Engineer: One feature of this site stands out: a lone arginine on a strand, with two acids from the binder reaching for it. The target is the flavin reductase like domain-containing protein from Streptomycetaceae, and the binder is a 63-residue minibinder.
Target: MTALTADTATTPVPGEAGVVEPAEFRQAMTRFATCVTVITARAGTRPVGCTATAVFSLTDHPPTLVVSLASHSGTLSAVRAAGTFAVNVLSWQQRDLVDRFSTLPAALRFDQVPHHTVHGAPVLEGTVTAVVCRVADCVPLDDHVLVSGRVLHTLTHDGATPLVHFARRPSTLEFPV
Starting binder: GKITRADVDAVLAELRSDPNMTREDVIAKFLAIAKRKGVKDGKLSEEDDFDLEDVLEEVFASR

In silico complex, binder last:
């Protein structure tokens, strides 16, 4: 299910011939096991962020990843204005942050959430890994923007277990890490 | 569903009346509202969001 990033469409769109209905699509997407991330950036002095699962490695020549953010996202606006952002891969212990960074008002998202700054981007403590990026390109695609980021810095916590989203519920890996 | 100014005012009124209410309790109350109303995005107007932030700073600075 892409509800963490894609379930914001409130305006009906005409059915495109041969394309499944949104509900059928969302059901299928729940079977894409994904790490859960929080994309963070700074809007002036204020940290901002949102939950995201649409993140992937693009290439290592140079090290680049891509995140997909809704066109009207406040996080996207901050990413574009600041020119840097972080991809925070949440640990199992951080599973309560998912709803915080998807449903709460901006004023509450970072309240008592430990973080520090790297290259101007907020980086959450306690993650599996955090990847700090400089914006390289923004590619509009339908009602989203694909943001490519050149990787400037990484932090990784050995032994942390990831938060995995599958079948509309949080999970983790059972094999010893 | 949406988190409304009325929702914010109700939580803040409870916060002001209960000196033992913590930041964690405030978060839990907003998460409960979001769940009950099926909120997908709890974005407030800029004004309402700053007002919320200001009250939280005021109240918790004194505790």
């Amino acid at each position: 299910m892409t509800a963490l990033t894609a379930d914001t469409a409130t305006t009906p769109v005409p059915g495109e011939a041969g394309v499944v209905e949104p509900a059928e699509f969302r059901q299928a997407m729940t079977r894409f096991a994904t790490c859960v991330t929080v994309i963070t950036a700074r809007a002036g002095t204020r940290p901002v962020g949102c939950t995201a699962t649409a993140v992937f490695s693009l290439t290592d020549h140079p090290p680049t990843l891509v995140v997909s953010l809704a066109s009207h996202s406040g996080t996207l606006s901050a990413v574009r204005a600041a020119g840097t952002f972080a991809v925070n891969v949440l640990s199992w212990q951080q599973r309560d942050l998912v709803d915080r960074f998807s449903t709460l008002p901006a004023a509450l998202r970072f309240d008592q959430v430990p973080h520090h700054t790297v290259h101007g981007a907020p980086v959450l403590e306690g993650t599996v890994t955090a990847v700090v990026c400089r914006v390289a390109d923004c590619v509009p695609l339908d009602d989203h923007v694909l943001v490519s980021g050149r990787v400037l810095h990484t932090l990784t916590h050995d032994g942390a277990t990831p938060l995995v989203h599958f079948a509309r519920r949080p999970s983790t890996l059972e094999f010893p890490v | 569903g949406k988190i409304t100014r009325a929702d914010v005012d109700a939580v803040l009124a409870e916060l002001r009346s209960d000196p033992n209410m913590t930041r964690e309790d405030v978060i839990a109350k907003f998460l409960a509202i979001a769940k009950r109303k099926g909120v997908k995005d709890g974005k407030l107007s800029e004004e309402d969001d700053f007002d919320l932030e200001d009250v939280l700073e005021e109240v918790f600075a004194s505790r």
What holds them together?

Analyst: That arginine is the target's R46, and the binder's D49 and E53 both form salt bridges with it. D49 also hydrogen-bonds to the backbone of the target's A106 and A107. Next to it is a greasy patch, L104, P105 and L108, covered by the binder's I3, I27, F30, L31, L44 and L52. At the edges, binder R23 pairs with target D111, binder D41 pairs with target R109, and the backbone of binder G42 hydrogen-bonds with that of target T103. Both the structures and the binding effects here are computational predictions; no experiment stands behind them.

Engineer: Start with the loop. Should I expect V39L to boost binding?

Analyst: V39 only grazes the target's T103. No, expect a steep decline. The model finds no dependable placement for the L39 mutant, so there are no new contacts to read. Perhaps the longer side chain is too big for this spot.

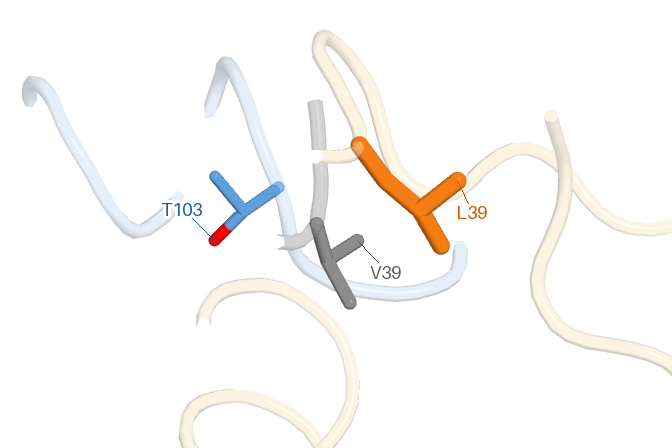
V39L on the binder, with the old side chain gray, the new one orange and the target's T103 blue. The close-ups each come from a single predicted structure, whose polar contacts are dashed; the discussion ignores those that don't recur across predictions.

Engineer: Next door, predict the consequence of K40L for target engagement.

Analyst: K40 makes light contact with the target's S102 and T103. Probably weaker engagement than the working design has. The binder shifts: L40 lands on D99, while I3 leaves P105, I27 leaves R100 and D41 loses its salt bridge with R109. Putting a greasy side chain against an acid is likely a poor trade.

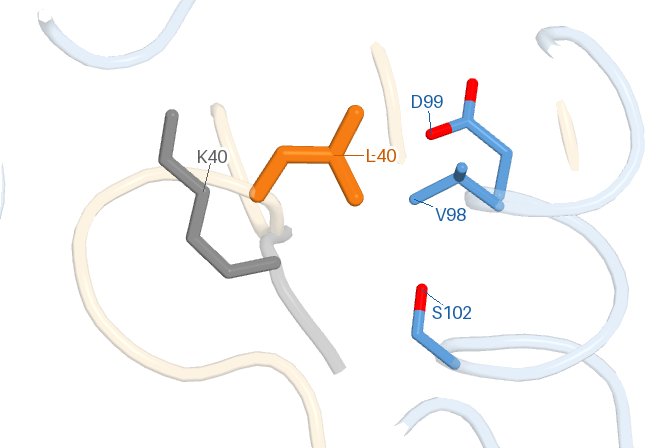
K40L, with the old binder laid onto the new pose and the target's V98, D99 and S102 drawn.

Engineer: How would binding to the target shift if the binder took on F30Y? F30 sits on the target's L108.

Analyst: It would likely weaken, and by a lot. The prediction offers no trustworthy pose for Y30. The swap adds a polar hydroxyl where the surroundings are greasy, which may be the problem.

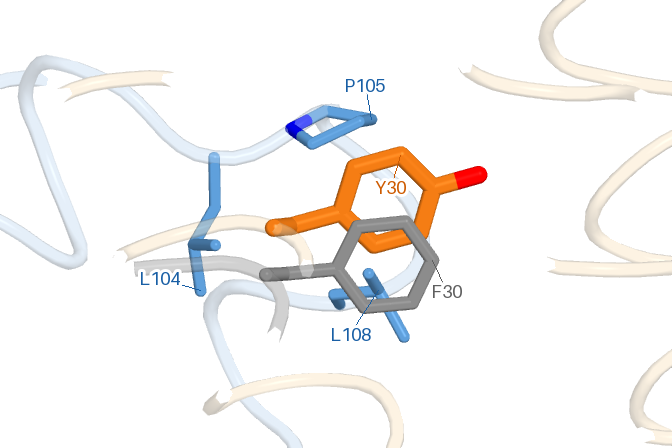
F30Y beside the target's L104, P105 and L108.

Engineer: Should I expect D41W to boost binding?

Analyst: D41 holds the salt bridge with the target's R109. No, expect a decline. The pose moves, and W41 settles on V36, V98, H165 and R168 of the target. The R109 bridge goes, as do G42's backbone bond with T103 and I3's contact with P105. The new aromatic contacts apparently don't repay those losses.

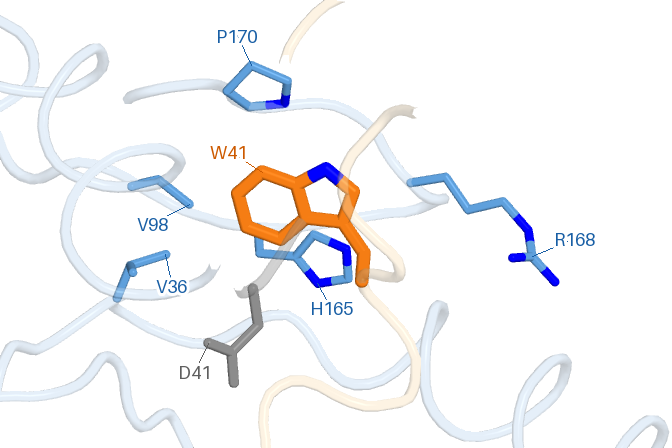
D41W, with the old binder laid onto the new pose and the target's V36, V98, H165, R168 and P170 drawn.

Engineer: Over to helix 3. Predict the consequence of F50W for target engagement.

Analyst: F50 rests against the target's R46. Probably no real change in engagement. W50 touches R46 only lightly, so this position seems to carry little weight. The working design keeps F50.

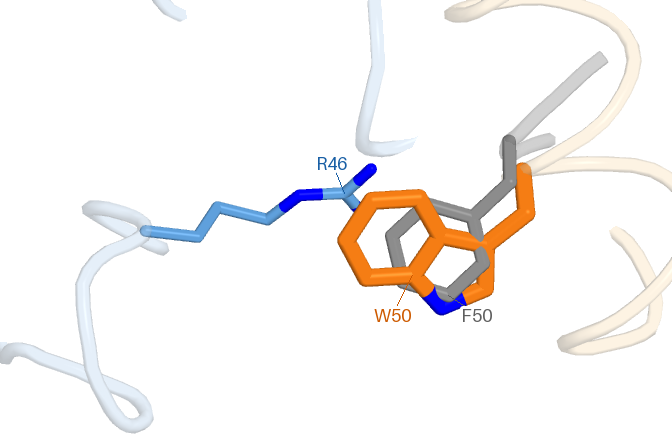
F50W near the target's R46.

Engineer: How would binding shift if the binder took on E53W, giving up one of the two acids on R46?

Analyst: It would probably strengthen. W53 brushes R46 and A107. D49 still bridges R46, so the second acid may have been dispensable, and a flat aromatic can sit well against an arginine. The working design now carries W53.

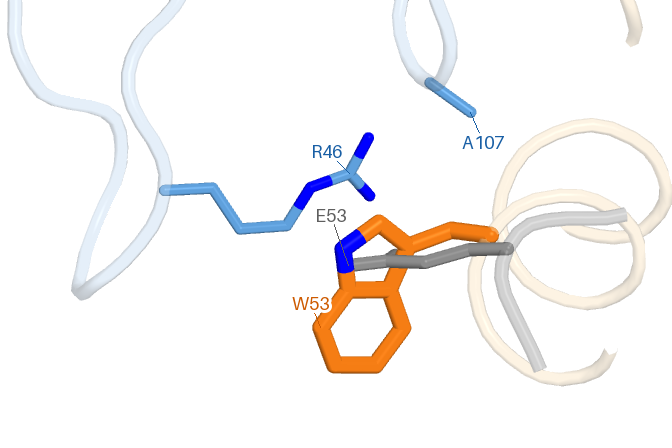
E53W near the target's R46 and A107.

Engineer: With W53 in place, should I expect G42A to boost binding?

Analyst: G42 contributes the backbone hydrogen bond with the target's T103. No, expect a sharp decline. The model can't place this mutant with any confidence. Even one added methyl may be too much in this tight loop.

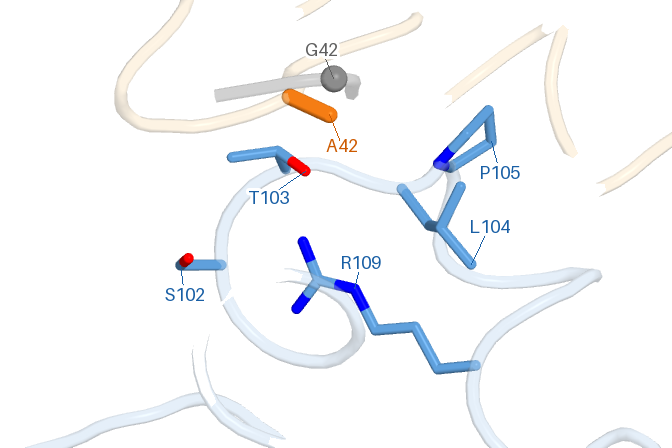
G42A with the target's S102, T103, L104, P105 and R109 drawn.

Engineer: Predict the consequence of D54N, one residue past W53, for target engagement.

Analyst: D54 has no steady contact with the target. Probably stronger engagement, even so. N54 has no steady contact either, so the interface doesn't explain the gain. All that is certain is that the swap removes a negative charge. N54 joins the working design.

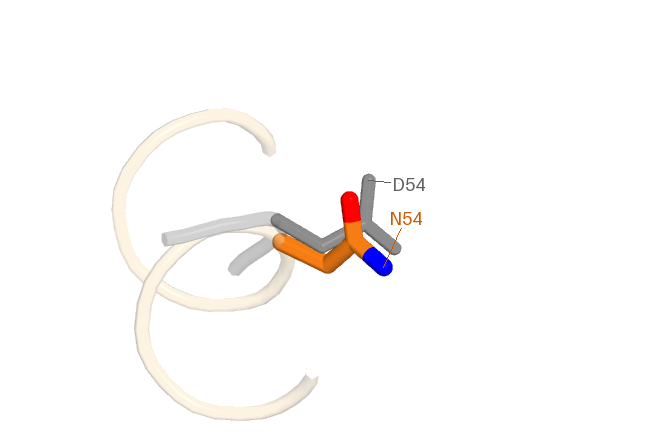
D54N, with no target residue close enough to be drawn.

Engineer: The background has changed, so I'll ask again: how would binding shift if the binder took on G42A? The glycine still bonds to T103 through its backbone.

Analyst: It would likely weaken badly. This time there is a pose to read: A42 sits on T103, L104 and P105. But the backbone bond is gone, D41 has lost R109, and I27 has slipped off L104 and L108. The added methyl probably costs more than its own contacts return.

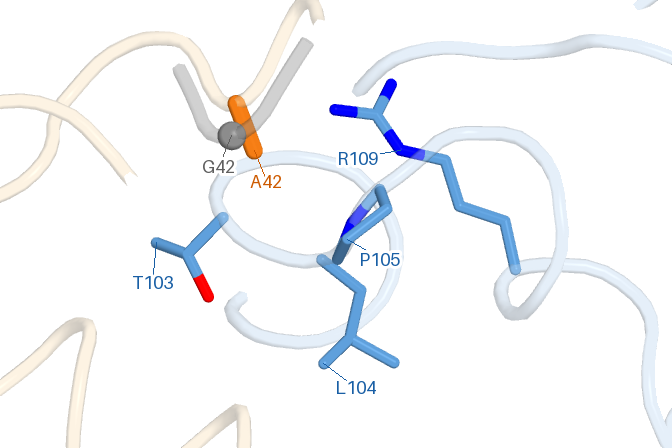
G42A in the W53 and N54 background, with the target's T103, L104, P105 and R109 drawn.

Engineer: A smaller swap at the salt bridge, then. Should I expect D41S to boost binding?

Analyst: D41 is still paired with the target's R109. No, expect a decline. S41 merely skims D7, S102 and T103. F30 reaches P105 and L56 reaches L108, yet that doesn't compensate. Serine is polar but uncharged, so it can't replace the bridge.

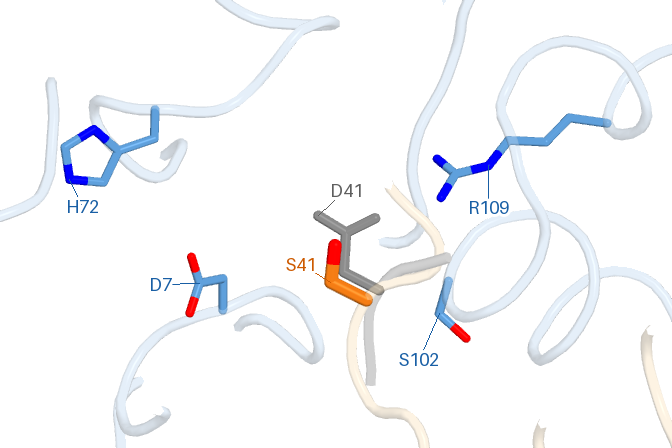
D41S with the target's D7, H72, S102 and R109 drawn.

Engineer: At the other edge, predict the consequence of R23H for target engagement.

Analyst: R23 lies on the target's D111 and Q112, with a salt bridge to D111. Probably stronger engagement. H23 stays on both residues and hydrogen-bonds to D111. Elsewhere F30 gains L104, and W53 now packs firmly on R46. A shorter polar ring seems to serve D111 well enough, and the added contacts may help. H23 is carried forward.

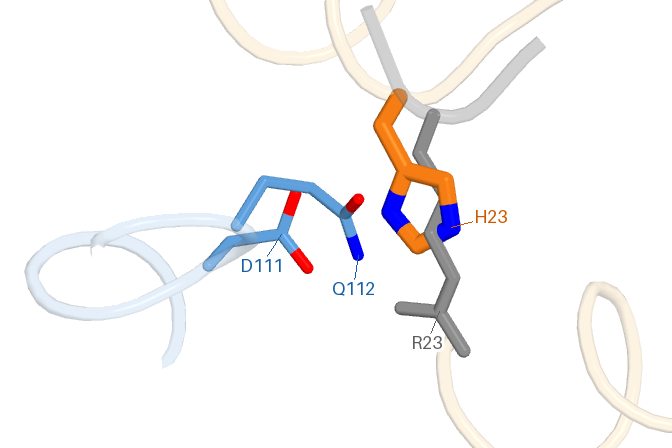
R23H beside the target's D111 and Q112.

Engineer: How would binding shift if the binder took on K40R, which keeps the positive charge?

Analyst: K40 still has only light contact with S102 and T103. It would probably not shift. R40 comes near the target's R26, a like charge, which may cancel any benefit of the larger side chain. K40 stays.

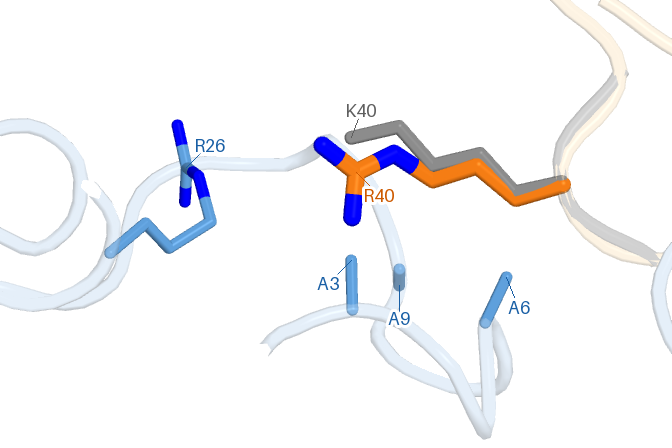
K40R with the target's A3, A6, A9 and R26 drawn.

Engineer: Now that H23 is in, should I expect G42A to boost binding?

Analyst: The glycine's backbone bond with T103 is still what's at stake. No, expect a decline, though a milder one than in the earlier backgrounds. A42 packs on L104 and P105, and V39 gains T103, but the backbone bond is lost again. That loss is the likely cause.

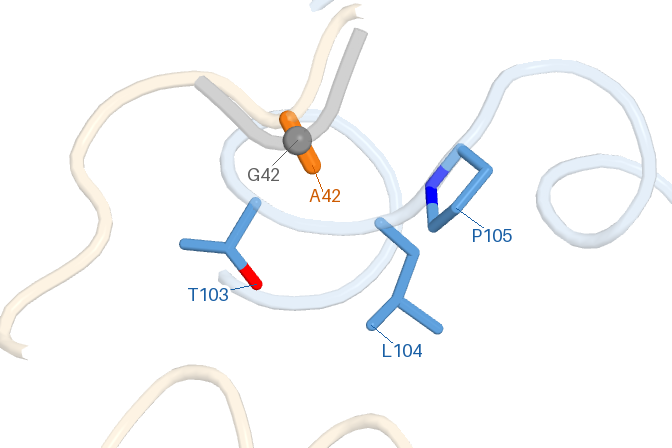
G42A in the H23, W53 and N54 background, with the target's T103, L104 and P105 drawn.

Engineer: Predict the consequence of I27N for target engagement.

Analyst: I27 covers the target's R100, L104 and L108. Probably weaker engagement. N27 hydrogen-bonds to D111 but gives up all three of those contacts, and F30 leaves L104 as well. L56 picks up L108, which isn't enough. A polar side chain is likely a poor match for leucines.

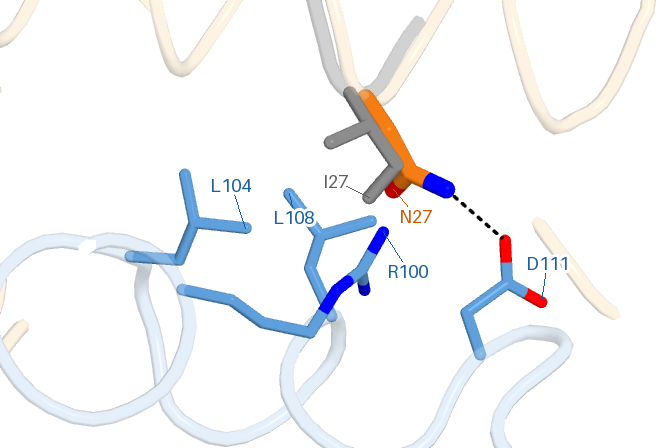
I27N with the target's R100, L104, L108 and D111 drawn.

Engineer: Back to that arginine. How would binding shift if the binder took on D49L?

Analyst: D49 bridges R46 and hydrogen-bonds to the backbone of A106 and A107. It would likely weaken a great deal. L49 packs on P105, A106 and A107, but leucine can offer neither the charge nor the hydrogen bonds.

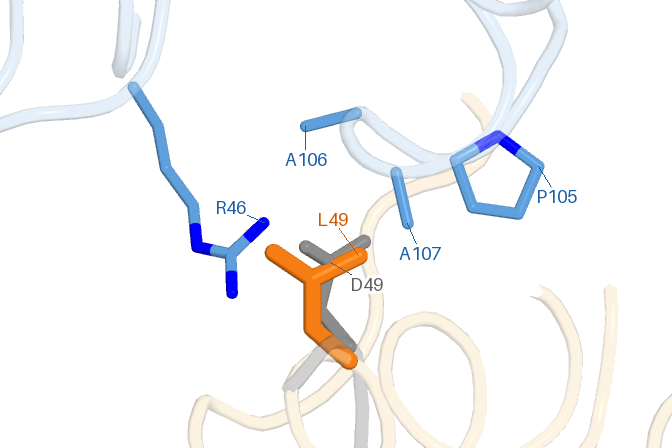
D49L with the target's R46, P105, A106 and A107 drawn.

Engineer: Should I expect A34M to boost binding by filling more space?

Analyst: A34 just touches the target's T103. No, expect a severe decline. M34 does pack on T103, but I27 loses R100, F30 loses L104 and L31 loses D99. The bulkier side chain probably pushes its neighbors out of place.

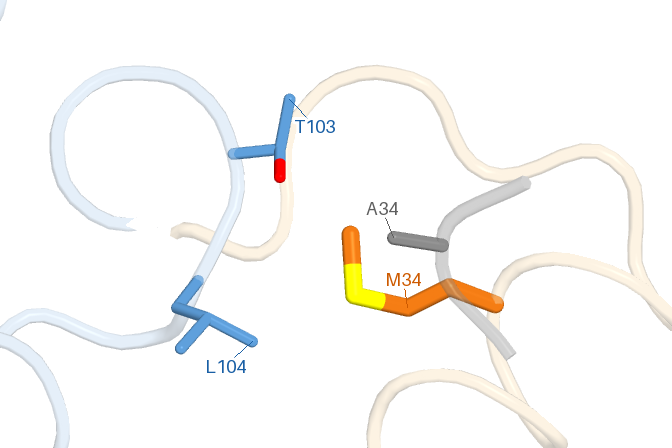
A34M with the target's T103 and L104 drawn.

Engineer: Predict the consequence of F50I for target engagement.

Analyst: In the working design F50 makes only slight contact with R46. Probably no change in engagement. I50 touches R46 just as lightly, which fits the neutral result for tryptophan here. F50 stays.

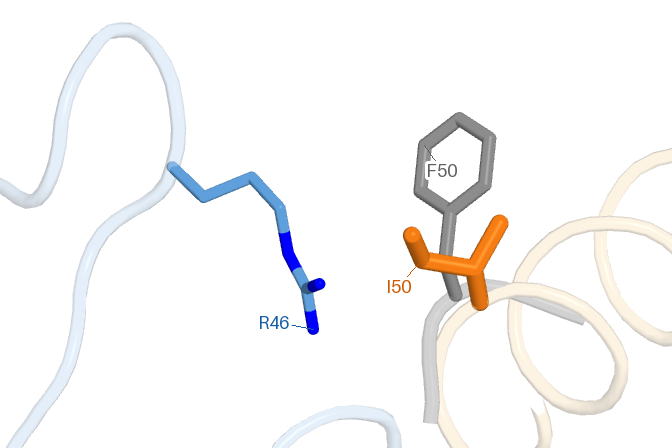
F50I near the target's R46.

Engineer: How would binding shift if the binder took on L44Y?

Analyst: L44 packs on the target's P105. It would likely weaken severely. Y44 still packs on P105, and V39 gains T103, but D41 loses R109 and G42 loses its backbone bond. The larger, more polar side chain seems to disturb the loop around it.

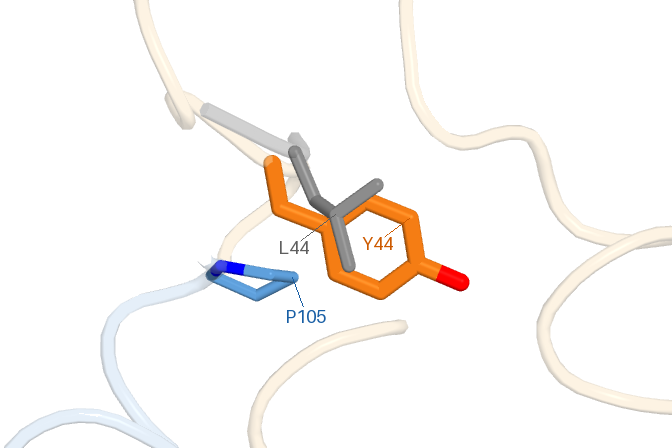
L44Y beside the target's P105.

Engineer: Which design comes out on top?

Analyst: The one carrying R23H, E53W and D54N, predicted to be far better than the starting binder. Each swap improved the prediction when added alone to the working design of the moment.
Best design: GKITRADVDAVLAELRSDPNMTHEDVIAKFLAIAKRKGVKDGKLSEEDDFDLWNVLEEVFASR

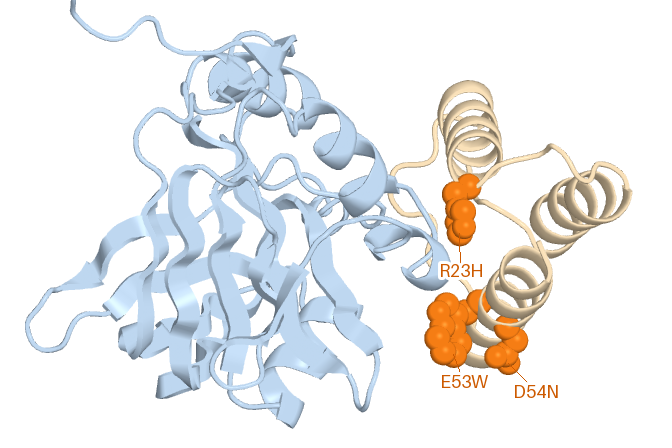
The whole complex, target pale blue and binder pale orange, with the side chains that differ from the start as orange spheres.

Engineer: So what does this target want from a binder?

Analyst: The predictions favor an acid at 49, facing R46 and the backbone of A106 and A107, and another at 41 for R109, where both serine and tryptophan do worse. They favor glycine at 42, since alanine loses in all three backgrounds. Over L104, P105 and L108 they favor greasy side chains: isoleucine at 27, phenylalanine at 30 and leucine at 44. I3, L31 and L52 look suited to the same patch, but no swap tests them.

Around R46, tryptophan at 53 is preferred to a second acid, provided D49 stays. At 23, histidine is preferred to arginine opposite D111. Asparagine at 54 also helps, for reasons the contacts don't show. Position 50 tolerates phenylalanine, tryptophan or isoleucine, and 40 accepts lysine or arginine but not leucine.

What to avoid is extra bulk at 34, 39 or 42, polar groups at 27 or 30, and any swap that wins a contact of its own by breaking the loop's hold on T103 and R109.